# Substitutions in a minibinder against a Microscilla STAS/SEC14 protein

The target is a STAS/SEC14 domain-containing protein from Microscilla.

Target sequence: METLFSDQFNDITYNKENGIHYHILKPTTAQMTEAEFKQMLLNWKQLMFSCNPQWILVDSLNFHFPISPTLQTWVVQNITMPVLAIGSVIKYFFVLPEEFISQLSISQFTDEANNVSQEGKIKYFSSKEAAEIWLKSND

Starting binder sequence: MEKTIRELAEEYLRYMREIEREARGNPRVRRQARRLARMLERAARRGEGAARRFLNQSFFMLTPEFYEFLARRAARRRQ

Modelled complex:
Amino acid sequence: METLFSDQFNDITYNKENGIHYHILKPTTAQMTEAEFKQMLLNWKQLMFSCNPQWILVDSLNFHFPISPTLQTWVVQNITMPVLAIGSVIKYFFVLPEEFISQLSISQFTDEANNVSQEGKIKYFSSKEAAEIWLKSND
Amino acid sequence: MEKTIRELAEEYLRYMREIEREARGNPRVRRQARRLARMLERAARRGEGAARRFLNQSFFMLTPEFYEFLARRAARRRQ
């Protein structure tokens, strides 16, 4: 496990044995300003552009900054879509509280049953370990 | 002064209604906007803490189709 960046708000690491770039969000994000939030994500994006990542995992279980709709749009446009467009990226794993996973799983299942495009580049898990198991089984 | 969780939740619900109207030709995006709005409404009925947890996580619950829709929407608004 190699540490690429670490501060009070997030850890960015790489595990060369499984090929996952981890972005771990911390409870101190409860005290973030919007400017700090944007800067954190811009720094993460810059690192992702420099690493040619295949597997990206974002662990949001301890992320405590409530996001407005305007900020949500900024993140999509400036962070998420550019990172997903990196040619090396295969899957983007979001780790979320279990209470939200069941509601999303129903939506994901319906989309798959309706033959939704396989841009299922984004997958949802309730833990980092579940994502790691999934990757090992589908490697 | 920062917005309260109640104010953010009300803004989020209005935003999802706008998305639903604008996505008339995209039933998956419309369905997801309705689902996300219902999830927040349920959380808010349980209390401010549950609503806050939803708002903390709401971005990470978007699908690729929803991301693409939001990116196109943002581009149109820049004109």
């Amino acid at each position: 496990m190699e540490t690429l960046f670490s501060d009070q708000f997030n850890d960015i690491t790489y595990n060369k044995e499984n090929g996952i770039h981890y972005h771990i969000l911390k409870p101190t994000t409860a005290q973030m300003t919007e400017a700090e939030f944007k800067q954190m994500l811009l720094n993460w994006k810059q690192l992702m552009f420099s690493c040619n990542p295949q597997w990206i995992l974002v662990d949001s279980l301890n992320f405590h900054f409530p996001i407005s709709p305007t900020l949500q749009t900024w993140v999509v446009q400036n962070i998420t879509m550019p990172v997903l467009a990196i040619g090396s990226v295969i899957k983007y794993f979001f780790v979320l509280p279990e209470e939200f996973i069941s509601q999303l799983s129903i939506s994901q299942f319906t989309d798959e049953a309706n033959n939704v495009s396989q841009e299922g580049k984004i997958k949802y898990f309730s833990s980092k370990e579940a994502a790691e198991i999934w990757l090992k089984s589908n490697d | 002064m920062e917005k309260t969780i109640r104010e953010l939740a009300e803004e989020y619900l209005r935003y999802m209604r706008e998305i639903e109207r604008e996505a008339r030709g995209n039933p998956r995006v419309r369905r997801q906007a309705r689902r996300l709005a219902r999830m927040l409404e349920r959380a808010a009925r349980r209390g401010e803490g549950a609503a806050r947890r939803f708002l903390n996580q709401s971005f990470f619950m978007l699908t690729p189709e929803f991301y693409e829709f939001l990116a196109r929407r943002a581009a149109r608004r820049r004109q």

All structures and outcomes here are computed predictions of the interface, and none has been checked by experiment.

## 1. R53S

The substitution R to S at position 53, in binder helix 3, scores level with the starting design, which remains the parent. Arginine forms a salt bridge with target E99, whereas serine only grazes E99 and F100. A new salt bridge between binder R31 and target D111, among other shifts, may offset the loss.

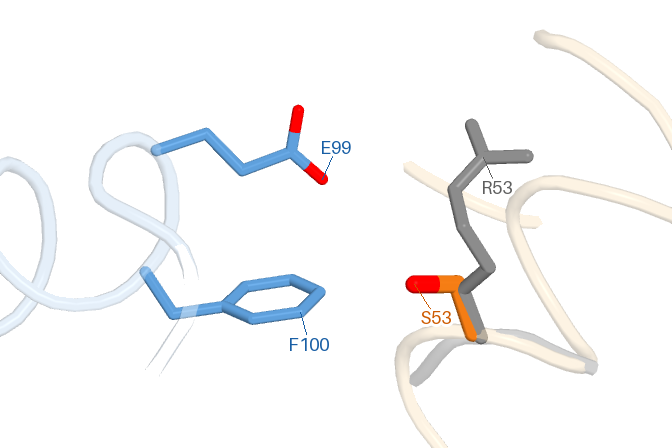
R53S near target E99 and F100, with the old side chain in gray, the new one in orange and target residues in blue. These views use one predicted model apiece and draw its polar contacts as dashes; the text follows the consensus of the predictions, so the two can differ.

## 2. N56S

Changing N to S at position 56, also in helix 3, is predicted to stabilize the complex. Asparagine simply rests against target H64. Serine contacts both F63 and H64 and hydrogen bonds to the backbone of H64 and F65, suggesting that a small hydroxyl side chain fits this target loop more closely. Binder R52 also gains hydrogen bonds to the backbone of target A30 and H64, while binder R42 loses its bond to target Q103. This mutant becomes the parent.

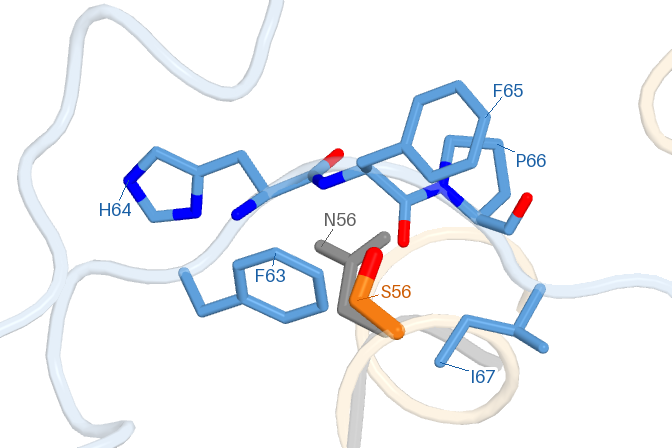
N56S beside target F63, H64, F65, P66 and I67.

## 3. P64L

The mutant with P to L at position 64, in helix 4, scores above the parent. Proline sits against target I122, while leucine only brushes M81, L84, K121 and I122. Binder L70 gains contact with target Q72, but the contacts alone hardly explain the improvement. Leucine may suit the helix better than proline while keeping a nonpolar group near this largely hydrophobic patch. The parent now carries S56 and L64.

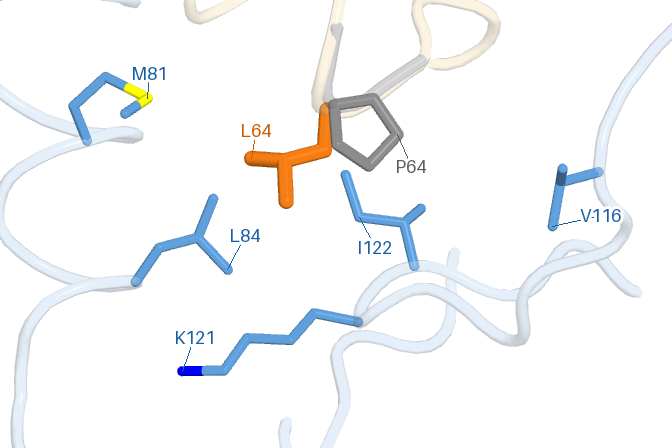
P64L with target M81, L84, V116, K121 and I122.

## 4. Y67R

Substituting Y to R at position 67, in helix 4, is computed to be neutral, so the parent stays. Tyrosine lies against target V76, T80, F94 and I122, and arginine retains all but T80. Its long aliphatic stem probably stands in for much of the ring, and closer contact of binder L64 with target M81 and I122 may help.

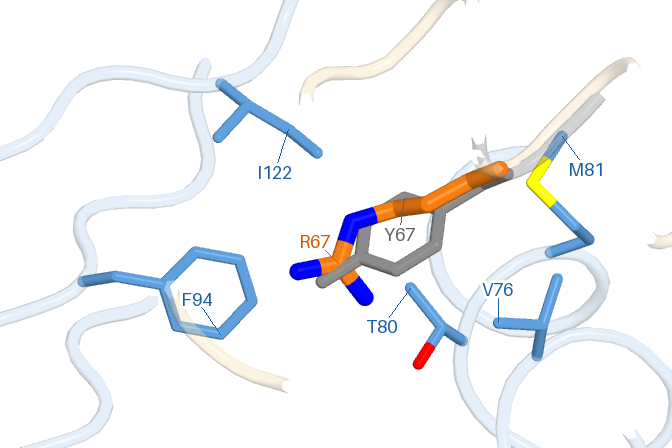
Y67R among target V76, T80, M81, F94 and I122.

## 5. F60V

The change F to V at position 60, in helix 3, is predicted to destabilize the complex and is dropped. Phenylalanine reaches target V58, S60, F63 and F94, but valine reaches only F94. Neighboring binder F59 also loses target Q72 and V76, although it picks up F63. The short, branched side chain likely leaves a mostly hydrophobic pocket underfilled.

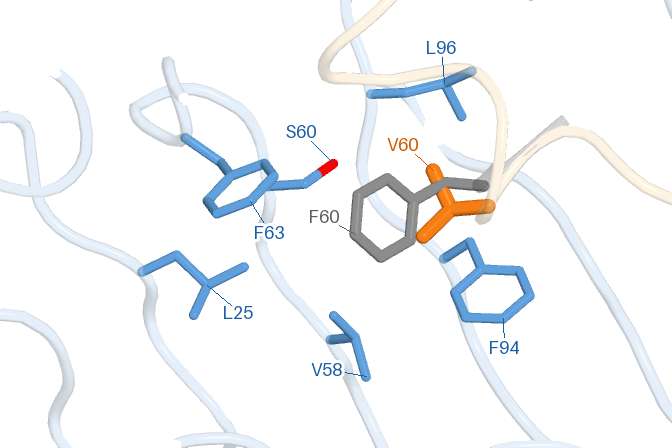
F60V with target L25, V58, S60, F63, F94 and L96.

## 6. L64N

With L to N at position 64, the mutant scores below the parent, and leucine is kept. Both side chains make only glancing contact from helix 4, asparagine with target L84, E119 and I122, so the contacts say little. A polar amide with low helix propensity plausibly gives up the advantages of leucine.

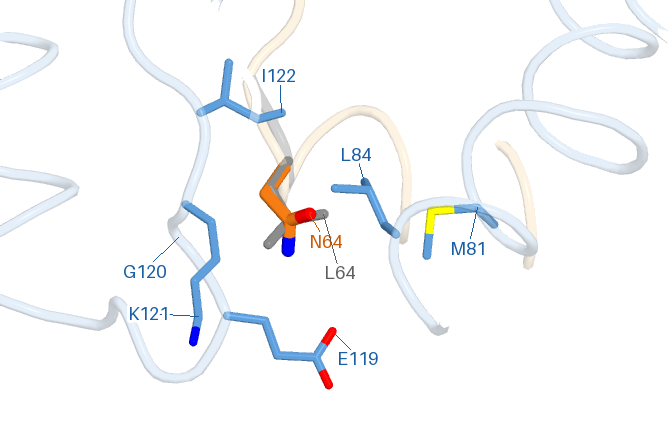
L64N near target M81, L84, E119, K121 and I122.

## 7. I5L

In helix 1, I to L at position 5 leaves predicted affinity about the same and is not adopted. Isoleucine touches target P66, whereas leucine has no consistent partner. That contact seems dispensable, perhaps because binder L8 and L55 also cover P66.

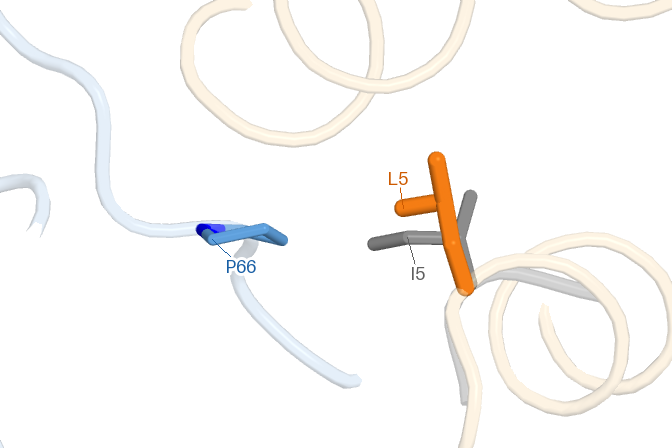
I5L beside target P66.

## 8. R28Y

The substitution R to Y at position 28, in helix 2, scores on a par with the parent, which is retained. Arginine skims target D111 and N115, and tyrosine skims T110 instead. The aromatic ring apparently finds no surface to settle on at this edge of the interface.

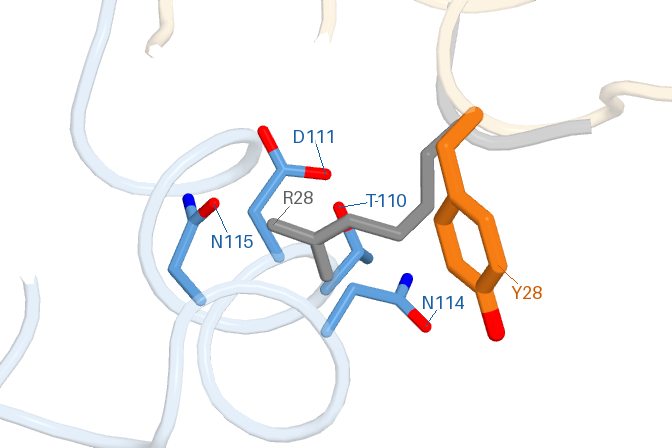
R28Y near target T110, D111, N114 and N115.

## 9. E11I

No clear change in affinity is expected from E to I at position 11, in helix 1, and glutamate stays. Both residues lean on target P69, so the more hydrophobic side chain finds no new partner. Binder R28 gains contact with target N114, including a hydrogen bond to its backbone, without evident benefit.

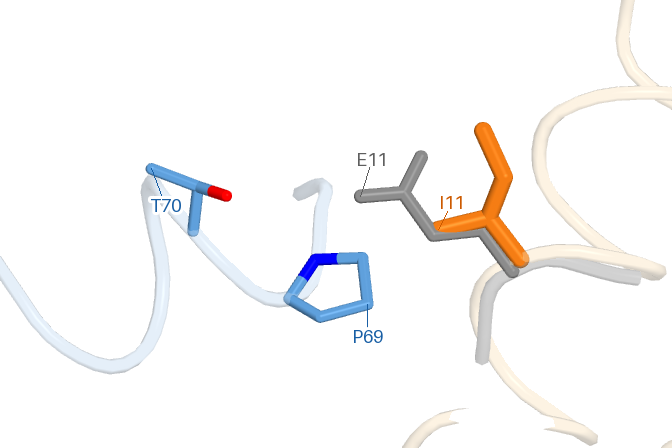
E11I with target P69 and T70.

## 10. A74L

Changing A to L at position 74, in helix 4, is computed to be unfavorable, and the parent keeps alanine. The methyl group of alanine sits against target Q77, whereas leucine contacts T73 instead. There may be too little room for a larger side chain against this target helix, though the contacts do not establish a clash.

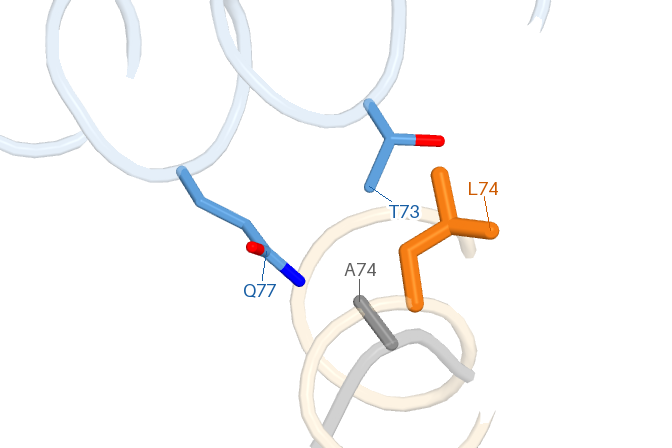
A74L beside target T73 and Q77.

## 11. Q57F

The helix 3 mutant with Q to F at position 57 scores about even with the parent and is set aside. Glutamine hydrogen bonds to the target S60 side chain and the backbone of S60 and F63. Phenylalanine loses these bonds but preserves the packing against S60, P97 and F100. Burying a larger nonpolar surface may compensate for the missing polar interactions.

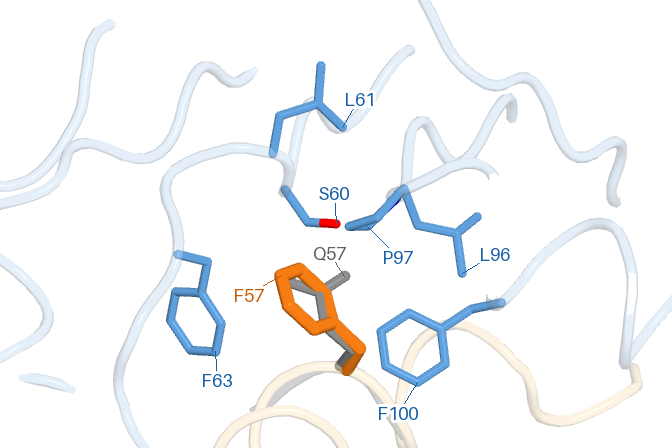
Q57F among target S60, L61, F63, L96, P97 and F100.

## 12. R52K

Predicted stability holds steady with R to K at position 52, in helix 3, and the parent is unchanged. Lysine stays against target P66 but lacks arginine's hydrogen bonds to the backbone of A30 and H64. Either those bonds contribute little, or a new one from binder R35 to target S107 makes up for them.

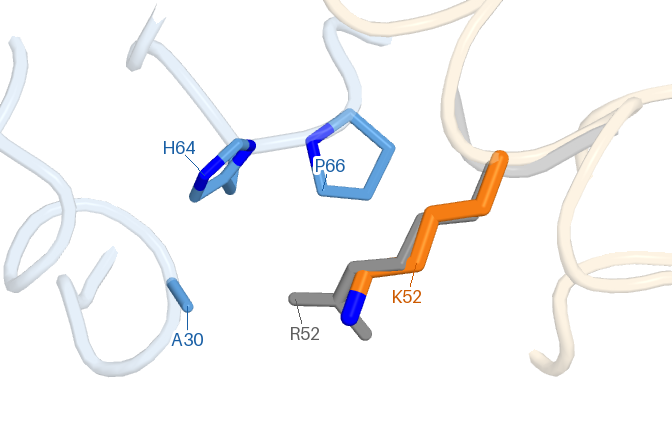
R52K with target A30, H64 and P66.

## 13. F54Q

The substitution F to Q at position 54, in helix 3, is expected to reduce affinity and is discarded. Both residues contact target F100, but a polar amide is probably a poorer partner for that ring than another aromatic. Shifts elsewhere may also matter: binder Y15, R35 and R52 lose contacts with target T73, S107 and A30, respectively, while binder Y12 gains target I67, S68 and Q72.

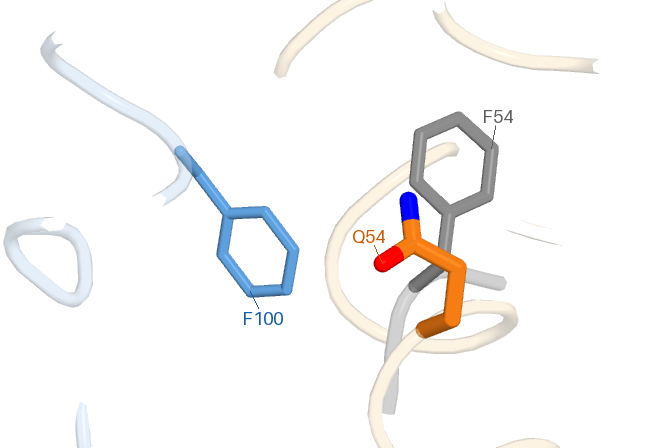
F54Q beside target F100.

## 14. R35N

In helix 2, R to N at position 35 is computed to make little difference, so arginine remains. Its packing against target S107 gives way to a hydrogen bond from asparagine to the same residue, and binder L64 settles against target I122. The exchange appears roughly even.

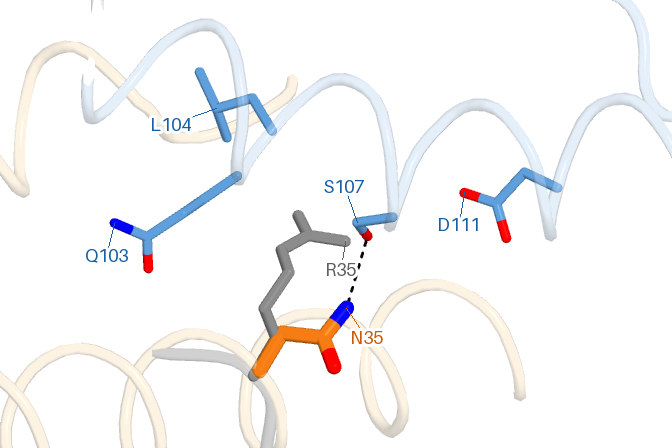
R35N near target Q103, L104, S107 and D111.

## 15. R28V

The mutant with R to V at position 28 scores much like the parent and is not carried forward. Arginine's faint contacts with target D111 and N115 disappear, and valine forms no lasting replacement. Together with the tyrosine result, this suggests that this helix 2 position adds little to the interface.

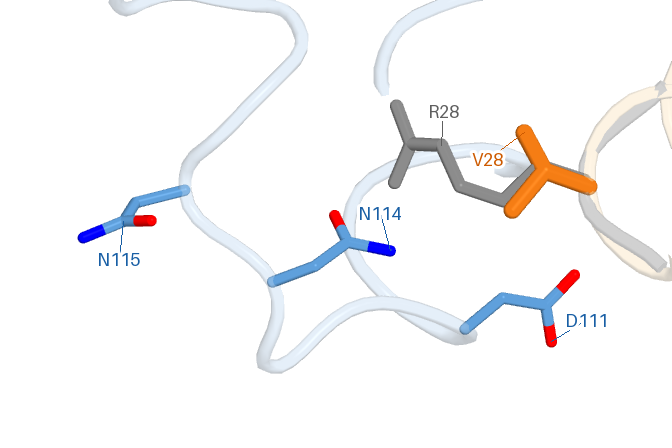
R28V near target D111, N114 and N115.

## 16. A71M

Substituting A to M at position 71, in helix 4, is predicted neither to stabilize nor to destabilize the complex, and the parent stands. Alanine scarcely reaches target V76, Q77 and M81, while methionine lies against each. Binder L64 also gains target M81, but binder L70 loses target Q72. That loss, or the cost of ordering a flexible side chain, may cancel the added packing.

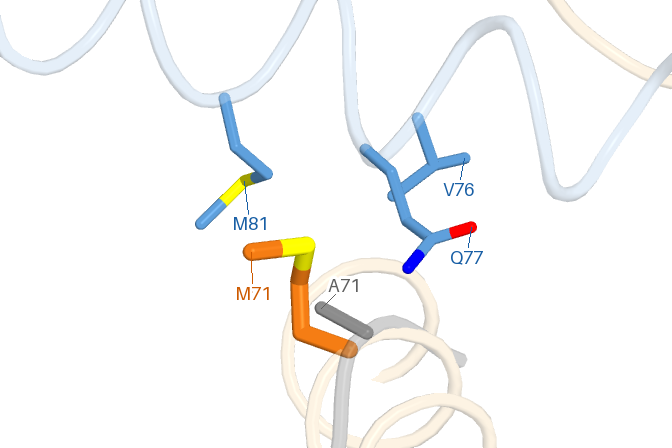
A71M with target V76, Q77 and M81.

## 17. A71T

The change A to T at position 71 is computed to be neutral, and alanine is kept. Like alanine, threonine only grazes target V76, Q77 and M81. Binder L64 gains target M81, while binder R31, R35 and L70 lose target D111, S107 and Q72, respectively. These contacts seem able to shift at little net cost.

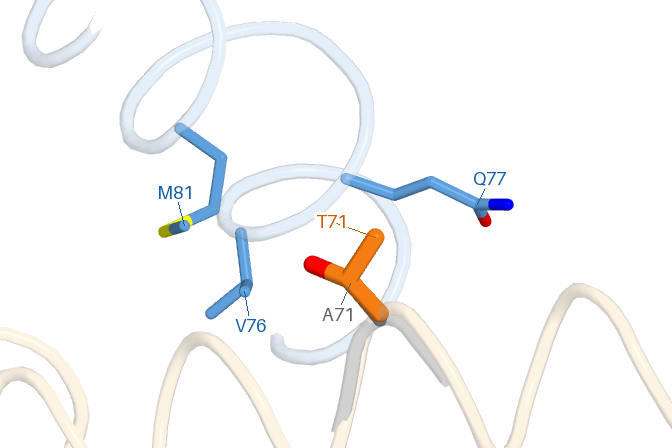
A71T with target V76, Q77 and M81.

## The final design and what the target wants

The best design is the mutant from trial 3, carrying N to S at position 56 and P to L at position 64. It scores far above the starting design, and its interface is predicted with confidence.

Final binder sequence: MEKTIRELAEEYLRYMREIEREARGNPRVRRQARRLARMLERAARRGEGAARRFLSQSFFMLTLEFYEFLARRAARRRQ

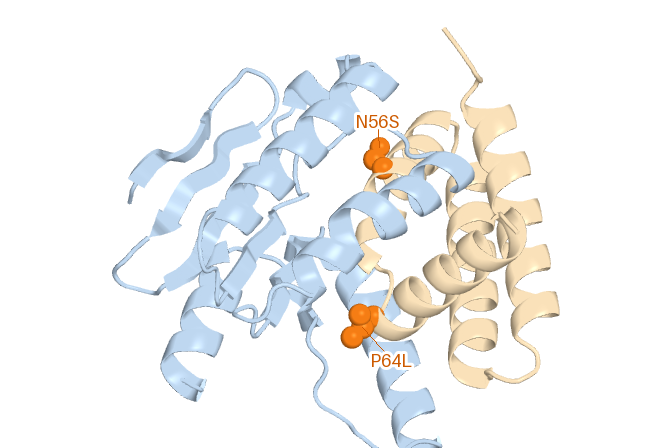
The final complex, with the target in pale blue, the binder in pale orange and the substituted side chains S56 and L64 as orange spheres.

The predictions favor an interface centered on binder helix 3. Position 60 prefers a large aromatic side chain reaching target V58, F63 and F94, and position 54 prefers an aromatic partner for target F100. At position 56, a small serine that hydrogen bonds to the backbone of target H64 and F65 is favored over asparagine. Binder L55, F59, M61 and L62 add nonpolar packing, with backbone hydrogen bonds from L55 to target I67 and from L62 to target Y124, though no substitution tests them.

In helix 4, the predictions favor a nonpolar, helix-forming leucine at position 64 and a small alanine at position 74. They disfavor proline or asparagine at 64, leucine at 74, valine at 60 and glutamine at 54. Binder positions 5, 11, 28, 35, 52, 53, 57, 67 and 71 tolerate the single substitutions tried, even where a salt bridge or hydrogen bonds disappear, and extra packing alone does not ensure higher predicted affinity.